The target is an SCP2 domain-containing protein from the Bacteroidota/Chlorobiota group, possibly a single domain of a larger protein. Its site combines a methionine-rich helical surface with an exposed strand carrying a lysine and an arginine.

Target sequence: MPRYASIDDVIASYPERFQPEKAQGVNDTVYMNLTGDSARDVVLHVNDGTLDIKQGETPEDATLTLTADADDWLKIENGELNPMMAMMSGKAKMRGSMPFAMKFMGMFGFSG

Starting minibinder sequence: MKVRVRFLFRDGPNKFSVEVEIDLDKPVAEAAREIRASIGFVFRIIDSGPTLARARKREYKREVSRALGEVYEELLRLS

Modelled complex:
Amino acid sequence: MPRYASIDDVIASYPERFQPEKAQGVNDTVYMNLTGDSARDVVLHVNDGTLDIKQGETPEDATLTLTADADDWLKIENGELNPMMAMMSGKAKMRGSMPFAMKFMGMFGFSG
Amino acid sequence: MKVRVRFLFRDGPNKFSVEVEIDLDKPVAEAAREIRASIGFVFRIIDSGPTLARARKREYKREVSRALGEVYEELLRLS
């Protein structure tokens, strides 16, 4: 049984998965451009150990932009698709700061 | 000044695209760390290509090192 039934369940999980102690001194933005039939535009603002999530915005100056089909992102979050394989196969794309991408994964427990 | 370097690689019908962004206005040591970390990250993605021949992986890694090495040289010229 998958951990998340829908992309909305994944998005709703981020506040409780967020680890503020790993976000001290961070002032950055993640734009998740989730596409396809379940498309969502999700923006995560991380500021000094706090997290604010907004939907419906499409910022052009985010520290990190992730683009993936929402159904593929759901598979990644459920452990059914390896994220590096998704990137190599073109199912996920990334633009921005790669050091921040690694920090971002740690803030939400994506330690691998 | 921000420098963007886009890498496009193929593994059969699959295409990989990542765009690395480096801020050259940061302290030199910090920008250098970002360049090195970006190289490592893109190498991990290349190594995840299960059908890529070993020689093709080496070729792609050389291109990543060359391109980001040029950014490092530009960082040094500006510092």
């Amino acid at each position: 049984m998958p951990r998340y039934a829908s992309i909305d369940d994944v998005i709703a999980s981020y506040p409780e998965r967020f680890q503020p102690e790993k976000a001290q001194g961070v002032n950055d933005t993640v734009y998740m451009n989730l596409t396809g039939d379940s498309a969502r535009d999700v923006v995560l603002h991380v500021n000094d150990g706090t997290l604010d999530i907004k939907q419906g915005e499409t910022p052009e100056d985010a520290t990190l932009t992730l683009t993936a089909d929402a159904d593929d992102w759901l598979k990644i979050e459920n452990g059914e698709l390896n994220p590096m394989m998704a990137m190599m196969s073109g199912k996920a794309k990334m633009r921005g700061s790669m050091p921040f991408a690694m920090k971002f994964m740690g803030m939400f427990g994506f330690s691998g | 000044m921000k420098v963007r370097v886009r890498f496009l690689f193929r593994d059969g019908p699959n295409k990989f695209s990542v765009e690395v962004e480096i801020d050259l206005d940061k302290p030199v040591a910090e920008a250098a760390r970002e360049i090195r970390a970006s190289i490592g990250f893109v190498f991990r993605i290349i190594d995840s290509g299960p059908t890529l021949a070993r020689a093709r992986k080496r070729e792609y890694k050389r291109e990543v090192s060359r391109a980001l090495g040029e950014v490092y040289e530009e960082l040094l010229r500006l510092s």

The 79-residue binder meets the site mainly through its second strand and first helix. All mutations are in the binder, and residues numbered 84 or higher belong to the target. Every structure and binding outcome here is a computed prediction, with nothing measured in an experiment.

## Variant 1

Does E34D make a stronger binder, a weaker binder, or no change?

Prediction: A stronger binder. This first-helix position rests against target P99 before and after. The side chain shortens and keeps its charge, but the contacts do not explain the gain. E34D becomes the current lead.

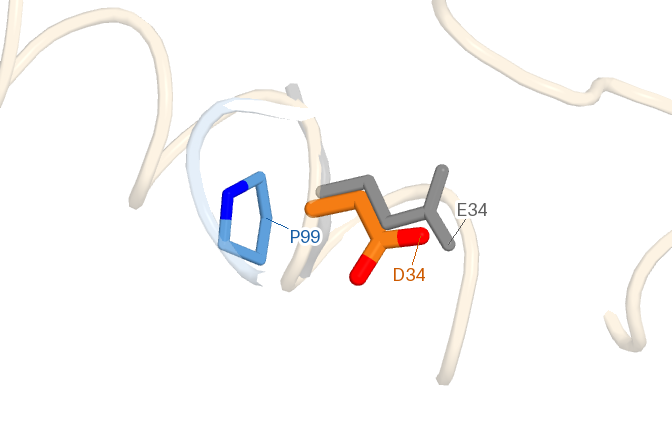
E34D beside target P99, with the old side chain in gray, the new one in orange and the target in blue. Here and below, any dashes link polar atoms that lie close in one sampled model; only those that persist from model to model count as bonds in the text.

## Variant 2

Is K15L+S17E+S38F worse at binding than the current lead?

Prediction: Yes, far worse. In the lead, the binder's K15 makes a backbone hydrogen bond with target G90, S17 lies against K93, and helix residue S38 meets M98. The variant has no reliable bound structure and is dropped. Phenylalanine may crowd M98, though the three effects cannot be separated.

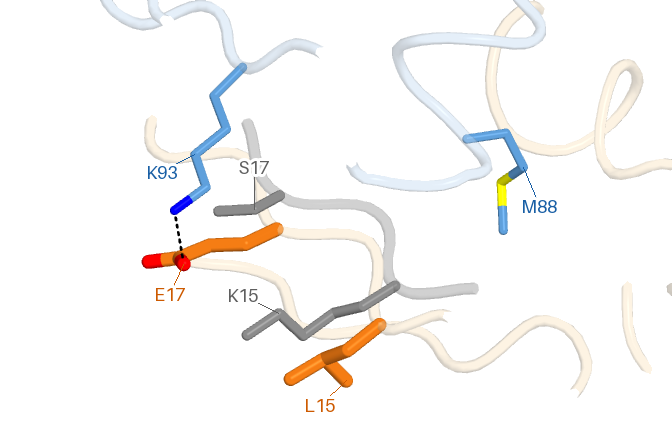
S17E and K15L with target M88 and K93.

## Variant 3

What is the verdict on A37L?

Prediction: Favourable, with improved binding. The helix alanine only grazes target P99 and M102, whereas leucine packs against P99, plausibly burying more nonpolar surface. Target M87 also trades contact with binder F41 for F16 and V18. A37L joins the lead.

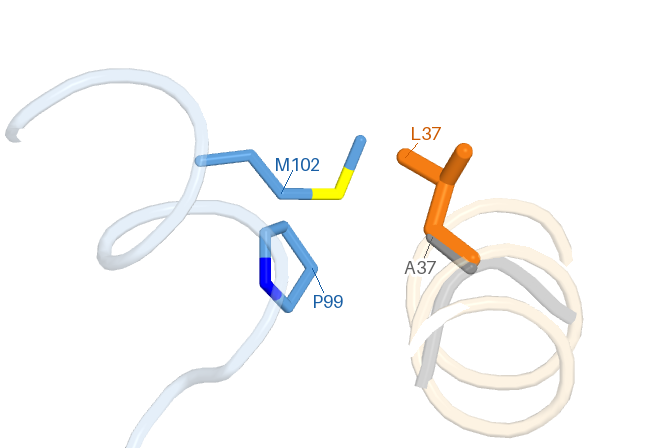
A37L with target P99 and M102.

## Variant 4

Is S48D favourable or unfavourable for binding?

Prediction: Strongly unfavourable. Serine, late in the first helix, touches target M84 and M85. Aspartate keeps only M84, and binder V18 loses M87 and M94. A charge among methionines is probably costly, and a salt bridge gained between binder E19 and target R95 does not compensate. S48 stays.

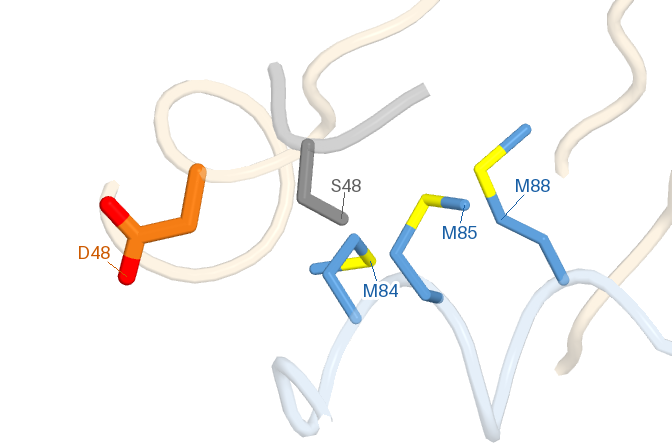
S48D with target M84, M85 and M88.

## Variant 5

What consequence does N14Y have for binding?

Prediction: Binding becomes stronger. This second-strand residue shifts from target S89 to M88, whose flexible, sulfur-containing side chain suits an aromatic ring. Binder K15 also gains a backbone hydrogen bond with M88. These gains appear to outweigh packing lost by binder F16 and V18, and N14Y is kept.

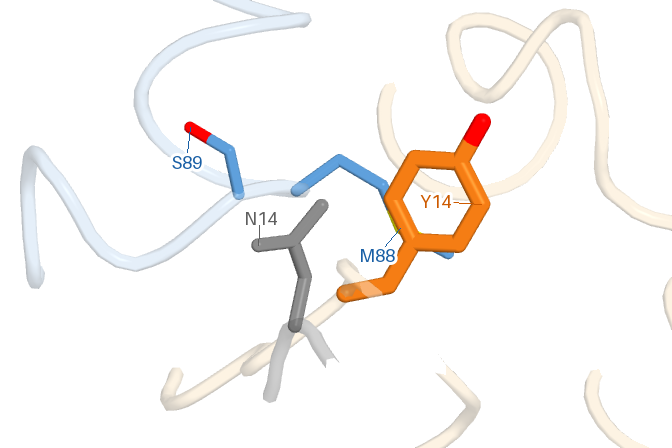
N14Y with target M88 and S89.

## Variant 6

Where does R44P belong: stronger binder, weaker binder, or no change?

Prediction: A much weaker binder. Arginine only brushes target M84, yet with proline the binder cannot be placed with confidence. Proline lacks the backbone hydrogen a helix needs, so it probably distorts the segment carrying binder F41 and I45. The lead is unchanged.

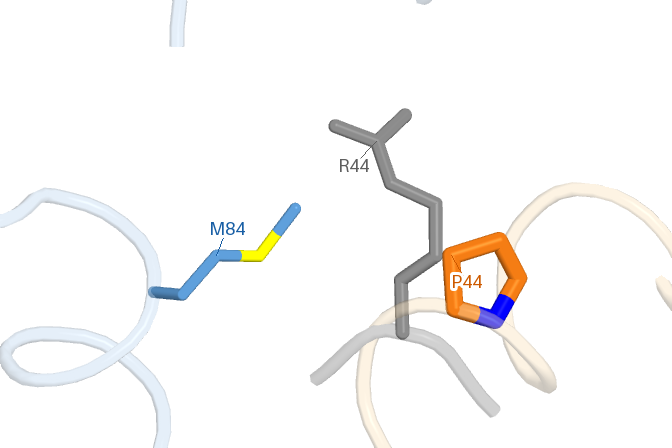
R44P with target M84.

## Variant 7

Is K15R worse at binding than the current lead?

Prediction: No, they are comparable. Both strand residues hydrogen-bond to target M88 and G90 through the backbone, so exchanging one long, positive side chain for another plausibly matters little. K15 stays.

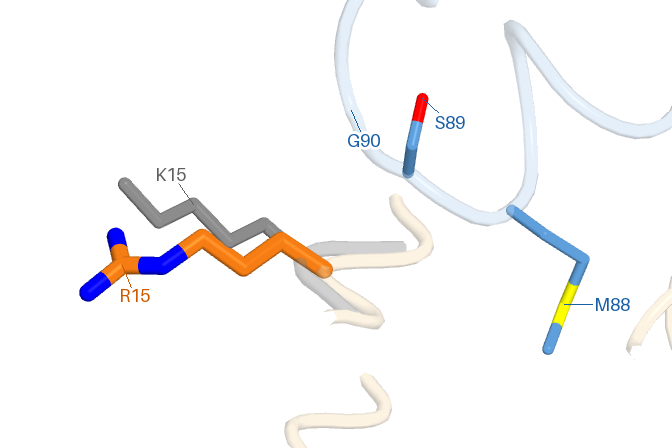
K15R with target M88, S89 and G90.

## Variant 8

What is the verdict on S17Y+E19Y+F41L?

Prediction: Unfavourable, with much weaker binding. In the lead, strand residues S17 and E19 lie against target K93 and R95, while helix residue F41 nestles among M84, M87, M94, M98 and M102. No dependable complex emerges for the variant. Leucine may underfill that pocket, and the tyrosines may suit the basic strand poorly. None is kept.

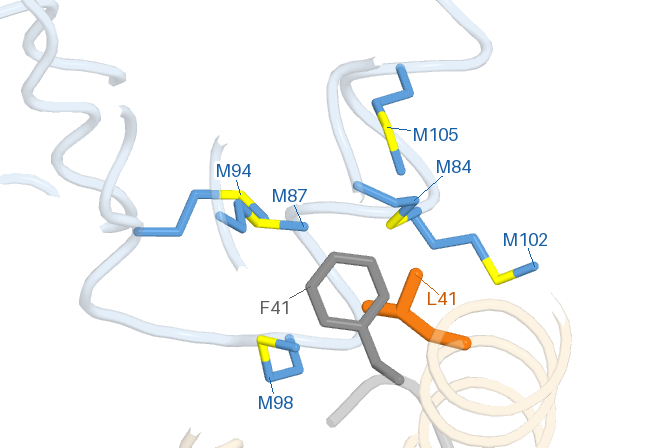
F41L with target M84, M87, M94, M98, M102 and M105.

## Variant 9

Is S38V favourable or unfavourable?

Prediction: Highly unfavourable. Serine sits against target M98, and with valine the bound arrangement becomes uncertain. A nonpolar group might seem a match for methionine, but branched valine is bulkier and fits helices poorly. A need for a small residue would also fit the earlier variant containing S38F. S38 stays.

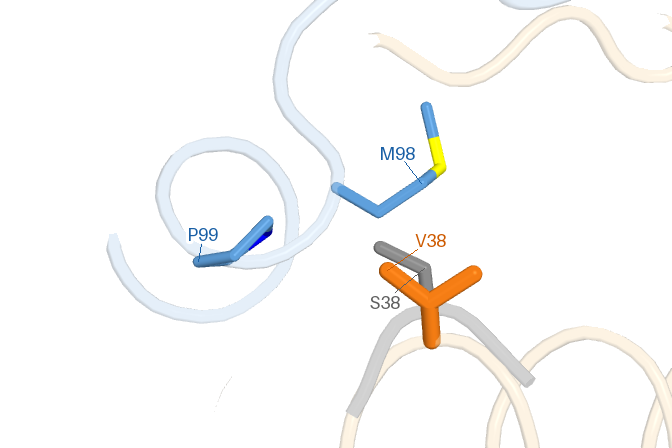
S38V with target M98 and P99.

## Variant 10

What does F41Y do to binding?

Prediction: Binding becomes far weaker. Phenylalanine occupies the target's methionine pocket, and adding a hydroxyl leaves no trustworthy placement of the binder. The polar group probably lacks room or a hydrogen-bond partner there. The lead keeps F41.

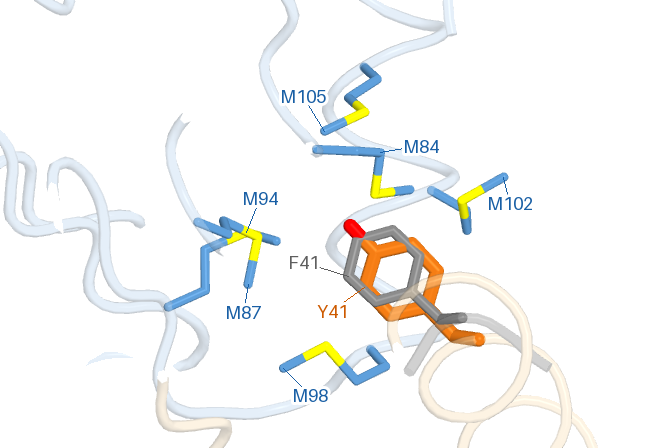
F41Y with target M84, M87, M94, M98, M102 and M105.

## Variant 11

Does S17D give a stronger binder, a weaker binder, or no change?

Prediction: A stronger binder. Both strand residues lie against target K93, and binder I45 gains contact with M84. Aspartate's negative charge plausibly complements the lysine, although no salt bridge appears. The earlier S17E comes with other mutations, so it is no clean test of charge. S17D enters the lead.

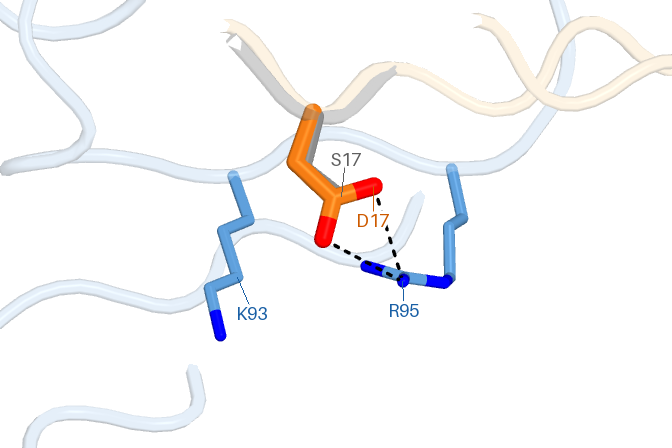
S17D with target K93 and R95.

## Variant 12

Does R6N+D17T+I46N bind worse than the current lead?

Prediction: Yes, much worse. In the lead, first-strand R6 has no lasting target contact, D17 meets target K93, and helix residue I46 skims M88. The variant yields no convincing complex and is set aside. Losing the charge beside K93 may hurt, as may a polar residue at 46, but neither is isolated.

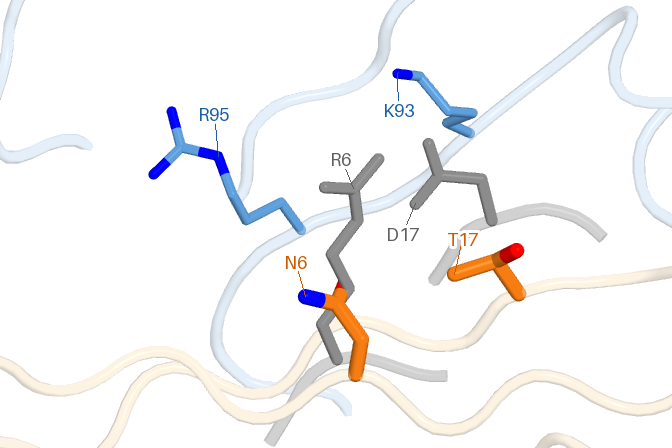
D17T and R6N with target K93 and R95.

## Variant 13

What is the verdict on E19Y alone?

Prediction: Unfavourable, with far weaker binding. Tyrosine retains the strand's backbone hydrogen bonds to target M94 and G96, and still lies against R95. However, the negative charge is gone, and binder R4 now sits near the likewise positive R95. Unrelieved repulsion is a likely cause. E19 stays.

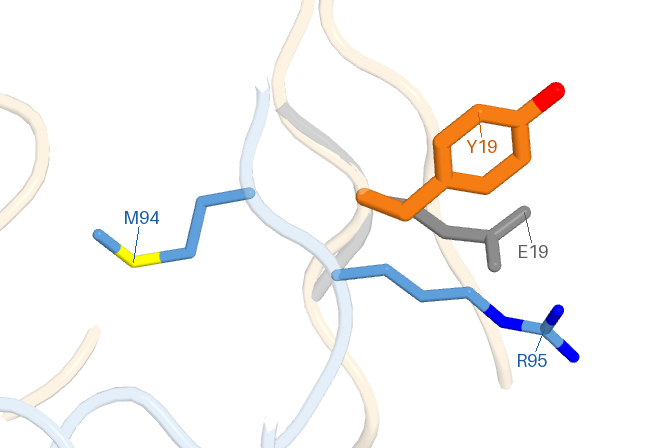
E19Y with target M94 and R95.

## Variant 14

Is F16L+E21Q+L52H favourable or unfavourable for binding?

Prediction: Favourable. On the binder's strand, L16 keeps the backbone hydrogen bond to target M88 but loses phenylalanine's packing there, while Q21 bonds and packs with G96 as glutamate does. Loop residue 52 gives up a faint contact with M88.

Elsewhere, binder K15 and R44 gain packing with target S89 and M84, respectively, while F41 loses M105, I45 loses M84 and P50 loses M85. This reshuffling offers no clear cause for the gain. All three mutations are carried forward.

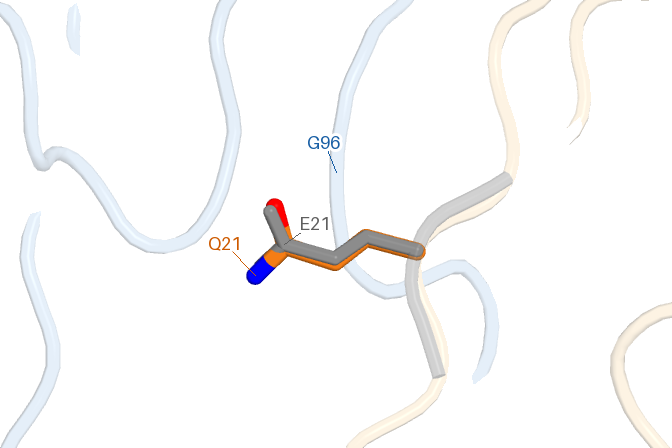
E21Q with target G96.

## Variant 15

What consequence does D34V+F41Y+R44L have for binding?

Prediction: Binding becomes weaker. Along the binder's helix, V34 still meets target P99, Y41 keeps the pocket methionines and adds A101, and L44 largely loses M84. Binder D17 gains a backbone hydrogen bond to M94, and E19 a salt bridge to R95, so added contacts need not mean improvement. F41Y is the natural suspect given its effect alone, although the penalty is smaller in this setting. The lead stands.

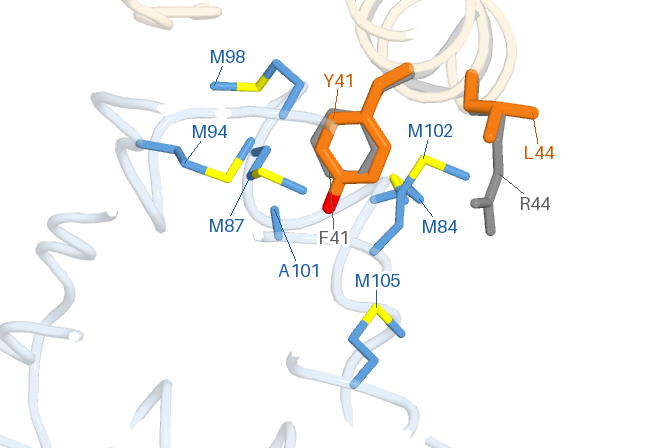
F41Y and R44L with target residues including M84, M98 and A101.

## Variant 16

Which bin fits P13I: stronger binder, weaker binder, or no change?

Prediction: No change. The loop proline lightly touches target M88 and S89, and isoleucine only grazes M88. The position seems too peripheral for a larger nonpolar side chain to help. P13 stays.

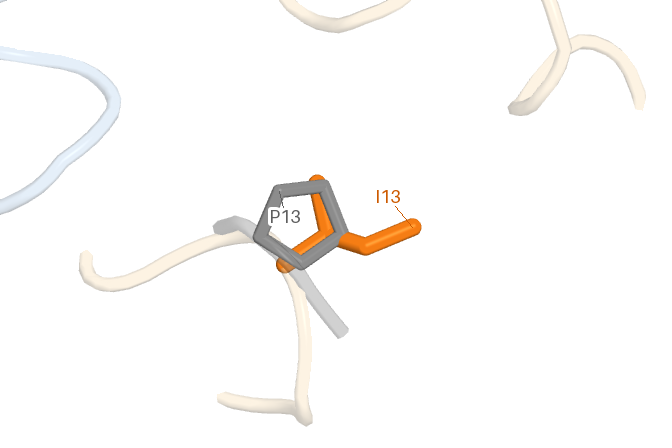
P13I, with no target residue near enough to be drawn.

## Variant 17

Is Q21E worse at binding than the current lead?

Prediction: No, they are about the same. Either strand residue rests against target G96 and hydrogen-bonds to it through the backbone. This reversal suggests that the gain in variant 14 comes from F16L, L52H or both. The lead keeps Q21.

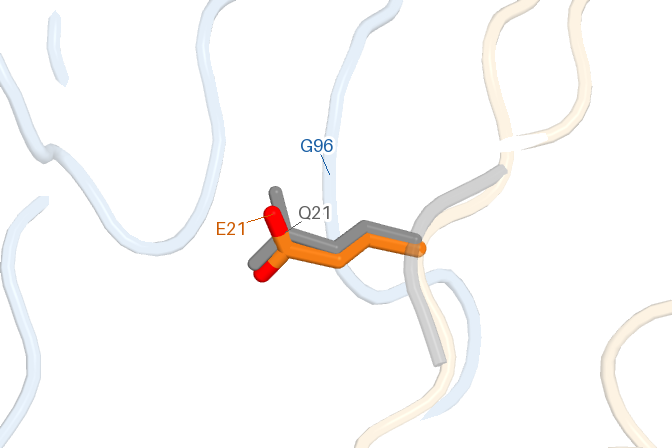
Q21E with target G96.

## What this target wants

The best design is variant 14, which carries N14Y+F16L+S17D+E21Q+E34D+A37L+L52H and is predicted to bind far better than the start, with a confidently modelled interface.

Final sequence: MKVRVRFLFRDGPYKLDVEVQIDLDKPVAEAARDIRLSIGFVFRIIDSGPTHARARKREYKREVSRALGEVYEELLRLS

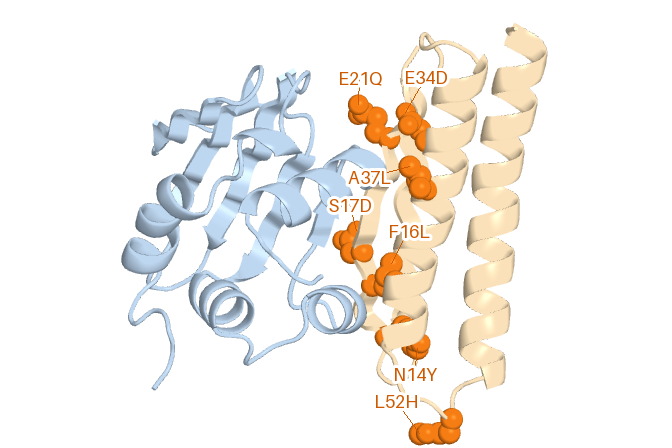
The final complex, with the target in pale blue, the binder in pale orange and side chains that differ from the start as orange spheres.

The predictions favour a binder strand whose backbone, at positions 15, 16, 19 and 21, hydrogen-bonds to target M88, G90, M94 and G96. Conservative swaps at 15 and 21 make little difference. Side chains matter more at 14, where tyrosine meets target M88, and at 17 and 19, where acidic residues face K93 and R95.

On the binder's helix, they favour phenylalanine at 41 in the methionine pocket, supported by nonpolar I45 against target M87 and M88. Aspartate at 34 and leucine at 37 are preferred beside target P99. Small, neutral serine suits both 38, against M98, and 48, where it hydrogen-bonds to the backbone of M84 and M85 in the final model.

The predictions argue against a hydroxyl on the ring at binder position 41, added bulk at 38, a negative charge at 48, proline within the helix, and replacing the acid at 19 with a neutral aromatic residue.